At the centre of this site, a tyrosine on a target helix offers its broad aromatic ring to an antibody, with an arginine right beside it in the sequence. The target is the ferric uptake regulation protein, Fur, a bacterial repressor that responds to iron.

Target: MLNENSYEEIIDELRKIVKQKGLKYTEQREIVLSILLHAKEHLTAEEIYNQIKKDYPTSNVGIATVYRALSFLEEVDLITSITFGTEGKKYESNSKSHHDHLICTQCARIIEFIDEEIEKRQEKIAKNNKFKITSHTMQLYGVCENCQK

The binder is an antibody Fv, a heavy and a light variable domain, numbered here sequentially along each chain.

Starting design: VH: DVQLQESGPSLVKPSQTLSLTCSVTGDIDEYDDYSWIRKFPGNRLEYMGFVDSGGLTIYNPSLKSRISITRDTSKNQYYLDLNSVTTEDTATYYCANNELKYWGQGTLVTVSA VL: DIVLTQSPATLSVTPGNSVSLSCRASQSIDKYLHWYQQKSHESPRLLIKYASELESGIPSRFSGSGSGTDFTLSINSVETEDFGMYFCQQDDSLPLTFGGGTKLEIK

The two are predicted to dock like this:
Amino acid sequence: MLNENSYEEIIDELRKIVKQKGLKYTEQREIVLSILLHAKEHLTAEEIYNQIKKDYPTSNVGIATVYRALSFLEEVDLITSITFGTEGKKYESNSKSHHDHLICTQCARIIEFIDEEIEKRQEKIAKNNKFKITSHTMQLYGVCENCQK
Amino acid sequence: DVQLQESGPSLVKPSQTLSLTCSVTGDIDEYDDYSWIRKFPGNRLEYMGFVDSGGLTIYNPSLKSRISITRDTSKNQYYLDLNSVTTEDTATYYCANNELKYWGQGTLVTVSA
Amino acid sequence: DIVLTQSPATLSVTPGNSVSLSCRASQSIDKYLHWYQQKSHESPRLLIKYASELESGIPSRFSGSGSGTDFTLSINSVETEDFGMYFCQQDDSLPLTFGGGTKLEIK
Repeated sequence: MLNENSYEEIIDELRKIVKQKGLKYTEQREIVLSILLHAKEHLTAEEIYNQIKKDYPTSNVGIATVYRALSFLEEVDLITSITFGTEGKKYESNSKSHHDHLICTQCARIIEFIDEEIEKRQEKIAKNNKFKITSHTMQLYGVCENCQK
Repeated sequence: DVQLQESGPSLVKPSQTLSLTCSVTGDIDEYDDYSWIRKFPGNRLEYMGFVDSGGLTIYNPSLKSRISITRDTSKNQYYLDLNSVTTEDTATYYCANNELKYWGQGTLVTVSA
Repeated sequence: DIVLTQSPATLSVTPGNSVSLSCRASQSIDKYLHWYQQKSHESPRLLIKYASELESGIPSRFSGSGSGTDFTLSINSVETEDFGMYFCQQDDSLPLTFGGGTKLEIK
């Protein structure tokens, strides 16, 4: 959960990036980012769109606009996505604490986790190969408890 | 303000693949998505699908087994492939961007034995 | 898929008179309805977005209204350049869909 200061800092970063690229700032990009910053779960584009209609009923943000905003936000590294199957993506903001993912291939449920021993082993591997890790993601695909029944 | 132009064959035989190119010039926004739309004889319009700036595609379910939309950002070109065509695929094909604000001129493709 | 039903299919009008074109959605699409004009041998031209917002460069004699399922495009004092096809289009749900069109022709 973001506090108000962290939220404003991220929105200011978006404004700086848009200005640096010589683009017109639009509220649509800010609205989409805001939905993801306040989300507790990864969301699909359709879920984001439906939440926008609830939270910003007077805005002019159609479903295609949501897809365009997500592409921009991902390219500028303010959000990230997890692809499941061939059909879709779920999105989250990059402002969350680092975590890894278990992804159900049948229902697309995502379970976030951090394991300290895995993190330490990744650092050891990098050290042994004279690498400096700047980022990582670990995504484990399988079948969740509910889909195993 | 952008300009879009469709190009490709005007005649395709049944069972072949229809392949079209949309070339984009002008004041290009690299984050735009690009759509393909077709107009059948009798003035019925059908939205076929789009590709976004990151390569994500969303297709009309009626076409999903036959359609492929791709892009080459270095050339500002967007491609439509429609497999296994029949005479019912005869239509004028358009590309469009910016939430369907800017449209190409359209290109008529006839599917005939 | 969301079905957009336009009526009438053809509308004959004398230049100078005003007309209204109807578009009805098979379910609520909120304000996410757009209007296009297409003249013979031309590509579609966006007139109205989000039910009522006039696109830049479109004459003020065009206006749109409605929300939910019932939408109207109005043309006040039709000019000879206005004859052609008119389509509504929704972007509340994928796939995006168009209405069957209304042909506006000279009486």

The tyrosine is Y67 of the target and its neighbour is R68. In the starting model, F50, L56 and I58 of the heavy chain pack on Y67, joined by L94 of the light chain. Heavy D32 and E99 form salt bridges with R68, and heavy Y31 sits over K21, L23, F72 and E75. The light chain covers the other side of the site: K31, Y50 and E53 meet the loop around N60, Y32 packs on Y49, K53, V61 and G62, and D92 reaches Y49 and K53. Every statement about binding below rests on a computed score for a modelled interface; neither the structures nor the outcomes have been measured.

The first step is D to P at light position 92, in CDR-L3. The prediction is that this variant binds the target far less tightly than the best design so far, which stays as it was. Before the edit, D92 hydrogen-bonds to Y49, packs on it and pairs with the positive charge of K53. The model does not place P92 reliably, so its new contacts can't be read. A likely reason for the loss is that proline has neither the charge nor the polar side chain to replace those contacts.

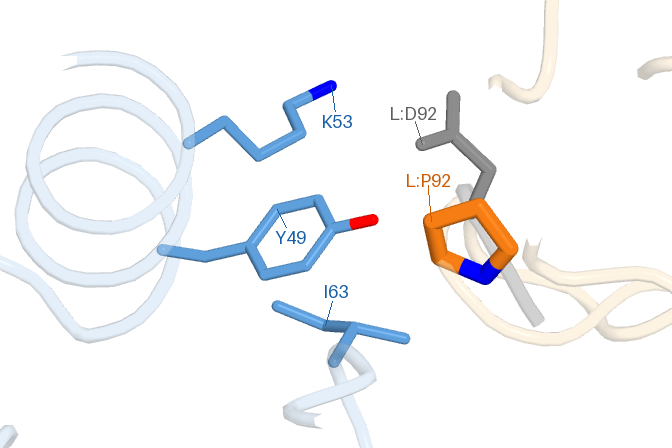
Close-up of D to P at light position 92, with the old side chain in gray, the new one in orange and target residues Y49, K53 and I63 in blue, the variant laid onto the earlier design's pose. Dashes in these pictures mark polar contacts in a single prediction; the text counts only contacts that most of the models share.

The second step makes two edits, L to Q at heavy position 56 in CDR-H2 and S to A at light position 93 in CDR-L3. Predicted binding to the target is improved, tentatively, and the pair is carried forward. L56 packs on Y67; Q56 instead hydrogen-bonds to K89, a partner that suits a polar side chain better than a greasy one. Position 93 makes only marginal contact with I63 before and after. Nearby, heavy D52 now packs on S71 and heavy S53 hydrogen-bonds to it, while light Y32 loses a hydrogen bond to the backbone of V61. The contacts change more at position 56, but the two edits are not separated, so neither can claim the gain.

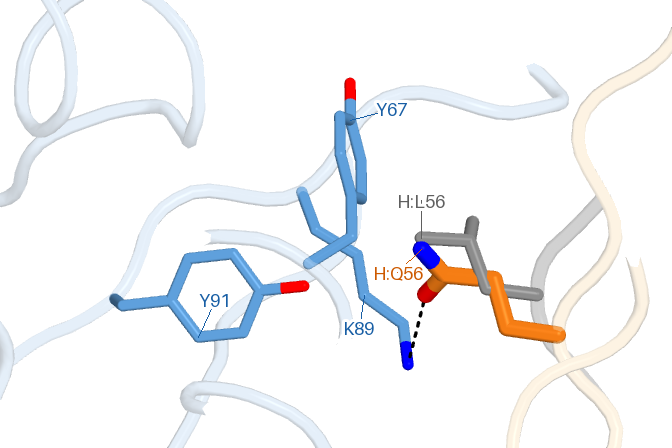
Close-up of L to Q at heavy position 56, with target residues Y67, K89 and Y91.

The third step is D to R at light position 91, also in CDR-L3. In silico, this edit should lower affinity for the target by a wide margin, and it is not kept. D91 meets I63 through a hydrogen bond between the two backbones, so its side chain is not what makes the contact. The modelled position of R91 is too uncertain to interpret. Arginine is much larger than aspartate and carries the opposite charge, and it may be hard to accommodate where the chains run so close.

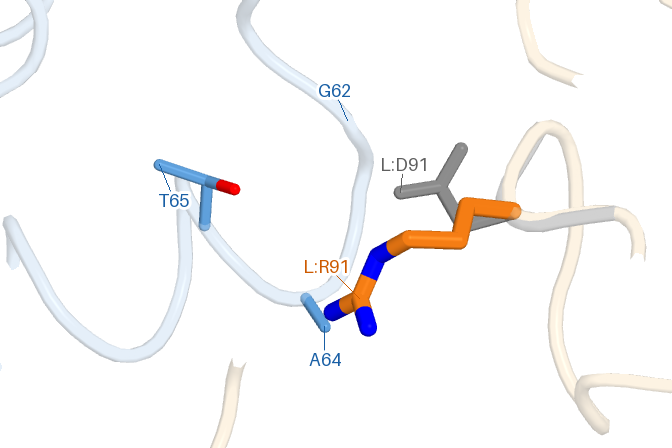
Close-up of D to R at light position 91, with target residues G62, A64 and T65, the variant laid onto the earlier design's pose.

The fourth step is N to G at heavy position 98, in CDR-H3. This variant is predicted to bind the target more tightly than the best design so far, and takes its place. N98 has only a slight contact with R68, whereas the backbone of G98 hydrogen-bonds to that arginine. Glycine has no side chain to get in the way, which may be what lets the backbone come close enough.

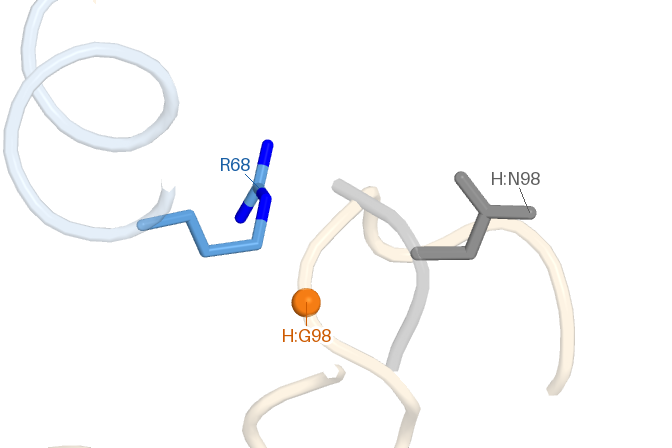
Close-up of N to G at heavy position 98, with target residue R68.

The fifth step pairs I to W at heavy position 58 with D to V at light position 92. Binding to the target is sharply reduced, tentatively, in the prediction, and the best design so far is unchanged. I58 packs on Y67, and D92 holds Y49 and K53. Neither new side chain is placed with confidence. Valine can offer K53 no charge and Y49 no side-chain hydrogen bond, which probably hurts, but the tryptophan changes at the same time and its share is unknown.

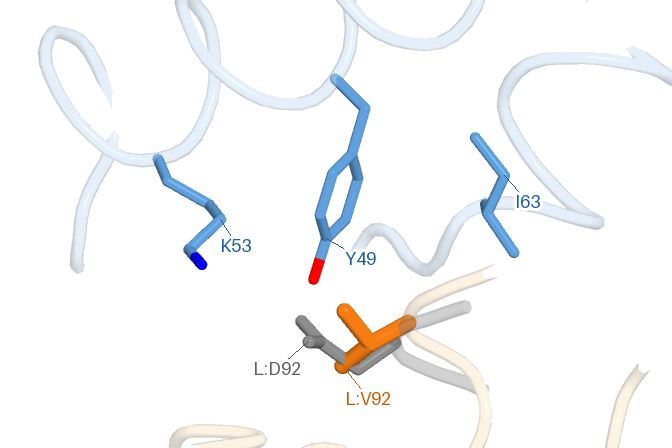
Close-up of D to V at light position 92, with target residues Y49, K53 and I63.

The sixth step combines Y to L at light position 32, in CDR-L1, with D to N at light position 92. In silico, the pair should not alter affinity for the target appreciably, and it is not adopted. L32 still packs on Y49 and G62 but gives up K53 and V61. N92 keeps a hydrogen bond to Y49 and adds one from its backbone, but loses the salt bridge with K53. Light D30 picks up that salt bridge, which may help to balance the account, as light K31 loses hydrogen bonds to N60 and the backbone of S59, and heavy D52 loses its bond to S71.

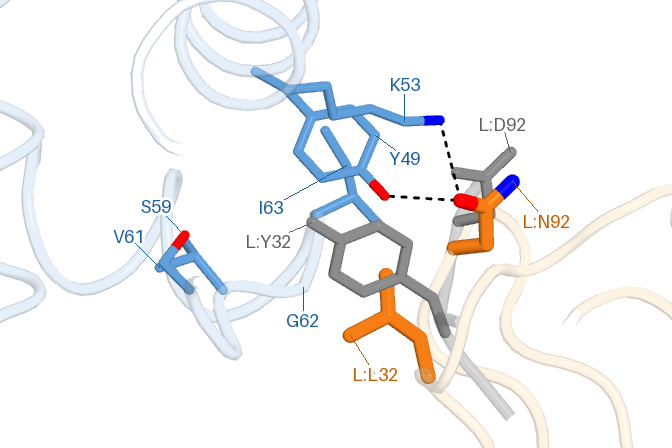
Close-up of Y to L at light position 32 and D to N at light position 92, with target residues Y49, K53, S59, V61, G62 and I63.

The seventh step changes two light-chain residues facing the N60 loop, Y to H at position 50 and E to D at position 53, both in CDR-L2. The variant is predicted to bind the target far less tightly than the best design so far, which stands. H50 keeps the packing on N60 and the hydrogen bond to its backbone. D53, one carbon shorter than glutamate, loses its hydrogen bond to N60 and is left with a marginal contact, and light K31 drops its bond to the backbone of S59. These losses look modest beside so large a predicted drop, so the contacts explain it only in part, and the edits can't be told apart.

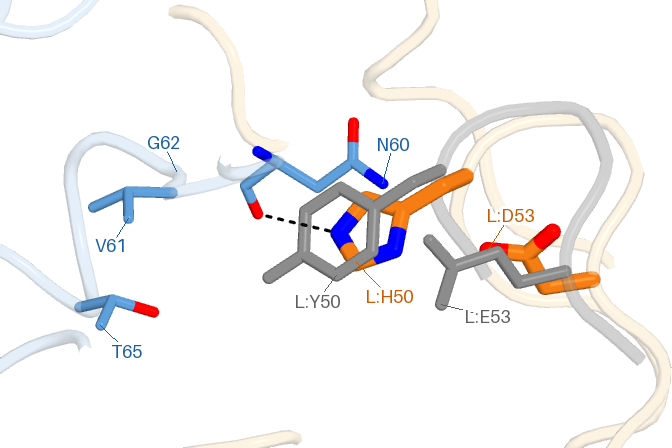
Close-up of Y to H at light position 50 and E to D at light position 53, with target residues N60, V61, G62 and T65.

The eighth step is D to L at heavy position 52, in CDR-H2. Predicted binding to the target is improved, tentatively, and the edit is carried forward. D52 hydrogen-bonds to S71 and packs on it. L52 gives up the hydrogen bond, keeps the packing and extends it to Y67, where a nonpolar side chain probably suits the aromatic ring better than a charged one. Around it, the backbone of heavy G54 now hydrogen-bonds to S71 and E75, and heavy D32 forms a salt bridge with R68.

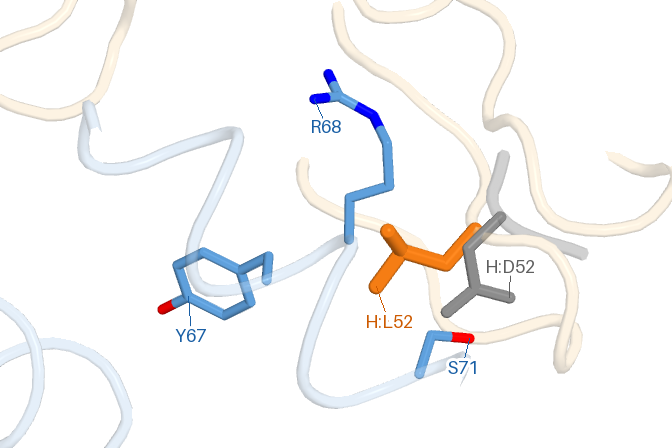
Close-up of D to L at heavy position 52, with target residues Y67, R68 and S71.

The ninth step is Y to F at heavy position 31, in CDR-H1. In silico, this edit should not alter affinity for the target noticeably, and the best design so far stays. Y31 hydrogen-bonds to K21 and packs on K21, L23, F72 and E75. F31 lacks the hydroxyl and so the hydrogen bond, but keeps all the packing and adds V76. The ring seems to matter more here than the hydroxyl.

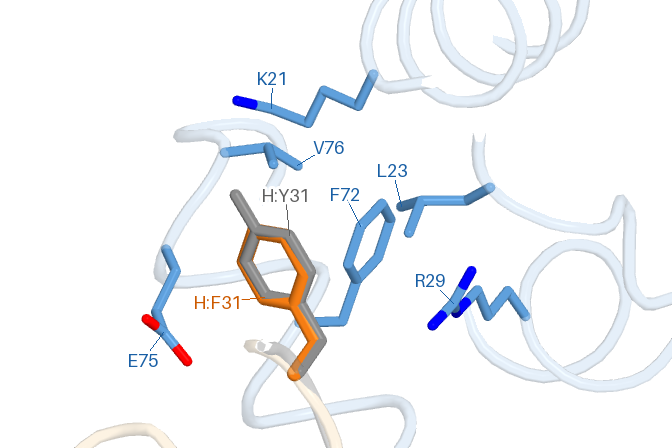
Close-up of Y to F at heavy position 31, with target residues K21, L23, R29, F72, E75 and V76.

The tenth step is D to G at light position 30, in CDR-L1. The variant is predicted to bind the target about as tightly as the best design so far, and is not adopted. D30 only grazes K53, and G30 has no lasting contact with the target. With so little contact to lose, a flat result is unsurprising.

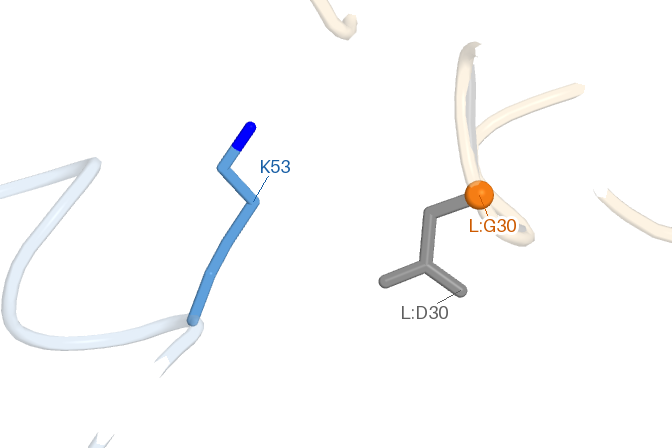
Close-up of D to G at light position 30, with target residue K53.

The eleventh step is D to G at light position 91. Predicted binding to the target is unchanged, tentatively, and the best design so far remains. The backbone hydrogen bond to I63 is there before and after, as it can be when the side chain is removed. The aspartate side chain itself appears to add little.

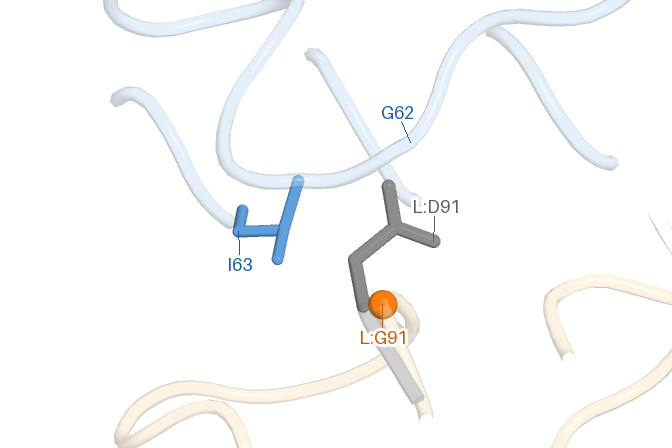
Close-up of D to G at light position 91, with target residues G62 and I63.

The twelfth step is G to S at heavy position 54, in CDR-H2. In silico, this edit should leave affinity for the target about where it was, and it is not kept. The backbone of G54 hydrogen-bonds to S71 and E75; that of S54 keeps only the bond to S71. The small serine seems to be tolerated, and the lost bond seems to count for little.

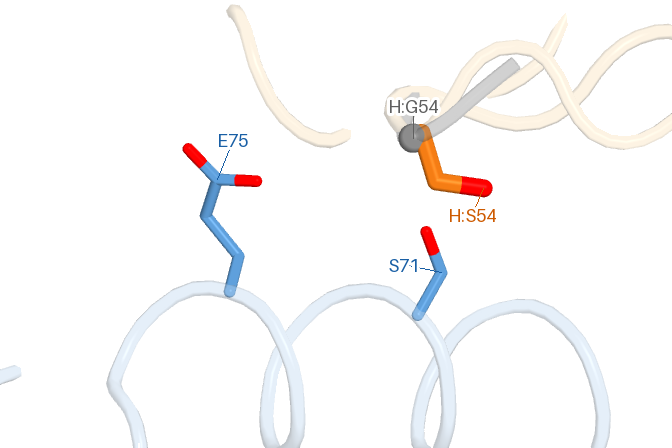
Close-up of G to S at heavy position 54, with target residues S71 and E75.

The thirteenth step is Y to F at light position 50. The prediction is that this variant binds the target about as tightly as the best design so far, which is retained. Y50 packs on N60 and hydrogen-bonds to its backbone; F50, without the hydroxyl, keeps only the packing. That hydrogen bond therefore looks dispensable.

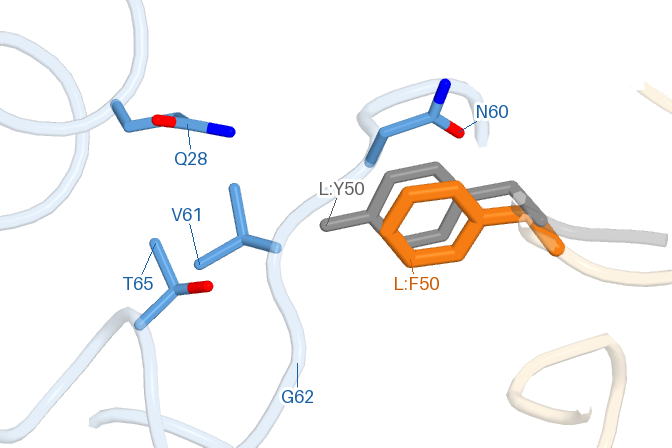
Close-up of Y to F at light position 50, with target residues Q28, N60, V61, G62 and T65.

The fourteenth step is L to G at light position 94, in CDR-L3. Predicted binding to the target is reduced, tentatively, and the edit is dropped. L94 packs on both I63 and Y67, while G94 scarcely meets I63 and loses Y67. Glycine has no side chain to fill this nonpolar spot, which is the likely cause.

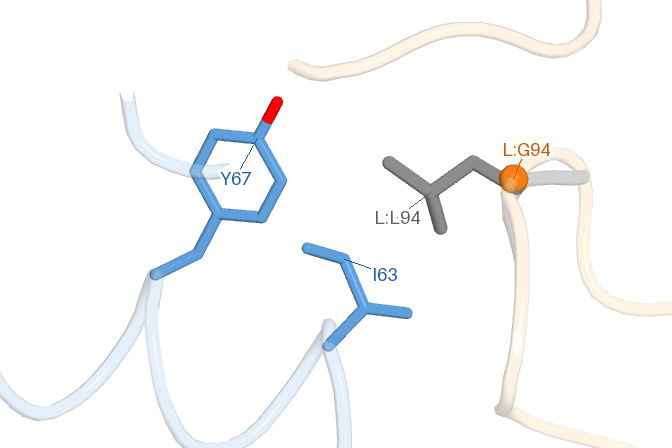
Close-up of L to G at light position 94, with target residues I63 and Y67.

The fifteenth step joins Y to I at heavy position 31 with L to W at light position 94. In silico, the pair should lower affinity for the target by a wide margin, and the best design so far stays as it was. I31 has no lasting contact with the target, so everything Y31 held is lost. W94 still packs on Y67 but no longer on I63. Heavy D32 swaps its salt bridge with R68 for one with R29, a sign that the heavy chain has shifted. Isoleucine has no aromatic ring to take the place of tyrosine's, which may contribute, but the tryptophan could matter as well.

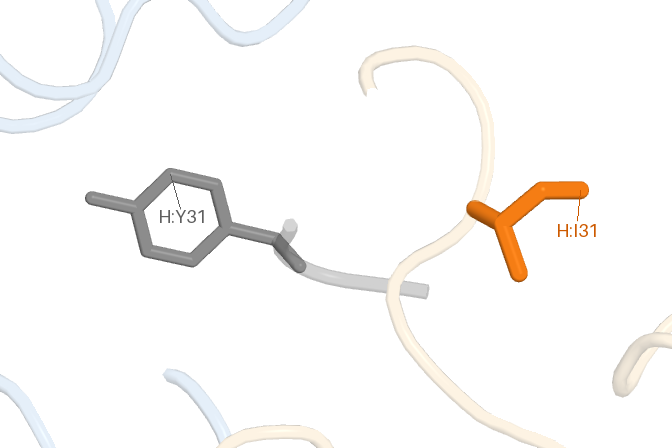
Close-up of Y to I at heavy position 31, with the old binder laid onto the new pose and no target residue close enough to be drawn.

The overall best is the design from the eighth step, with Q56, G98 and L52 in the heavy chain and A93 in the light chain. It is predicted to bind far better than the starting design.

Final design: VH: DVQLQESGPSLVKPSQTLSLTCSVTGDIDEYDDYSWIRKFPGNRLEYMGFVLSGGQTIYNPSLKSRISITRDTSKNQYYLDLNSVTTEDTATYYCANGELKYWGQGTLVTVSA VL: DIVLTQSPATLSVTPGNSVSLSCRASQSIDKYLHWYQQKSHESPRLLIKYASELESGIPSRFSGSGSGTDFTLSINSVETEDFGMYFCQQDDALPLTFGGGTKLEIK

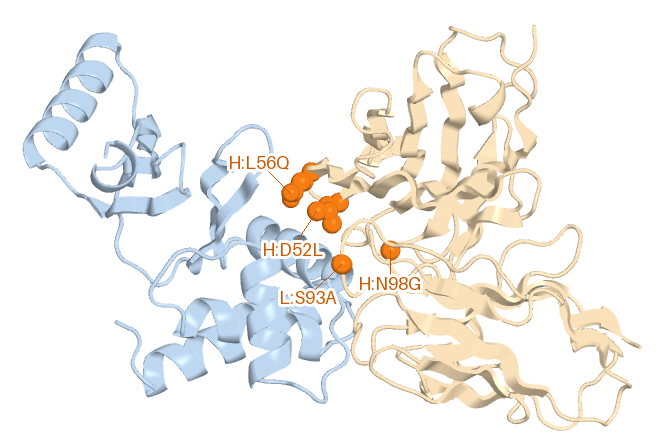
The whole final complex, with the target in pale blue, the binder in pale orange and the side chains that differ from the start as orange spheres.

What this target wants, as far as the predictions go, is a nonpolar heart with charged and polar contacts around it. Y67 favors greasy neighbours: leucine at heavy 52 is preferred to aspartate, and leucine at light 94 to glycine, while tryptophan there was tried only alongside another edit. Heavy 31 favors an aromatic ring, with or without a hydroxyl; isoleucine looks poor, though it too was never tested alone. Heavy 56 can be polar, facing K89, although that gain is shared with alanine at light 93.

Near R68, glycine at heavy 98 is favored over asparagine. Heavy D32 and D33 also pair with that arginine in the final model, but no edit tests them. Light 92 favors a side chain that can hydrogen-bond to Y49: aspartate serves well, asparagine holds up when paired with leucine at light 32, and proline and valine look like choices to avoid, valine with the caveat that it came with another edit.

Light 91 works through its backbone, so glycine is acceptable and a bulky arginine is not. Light 50 accepts tyrosine or phenylalanine. Keeping glutamate at light 53 is the cautious choice, since the paired change to histidine and aspartate is predicted to cost a great deal without showing which is to blame. Heavy 54 and light 30 tolerate small changes, so they offer room to adjust other properties of the binder, but little sign of tighter predicted binding.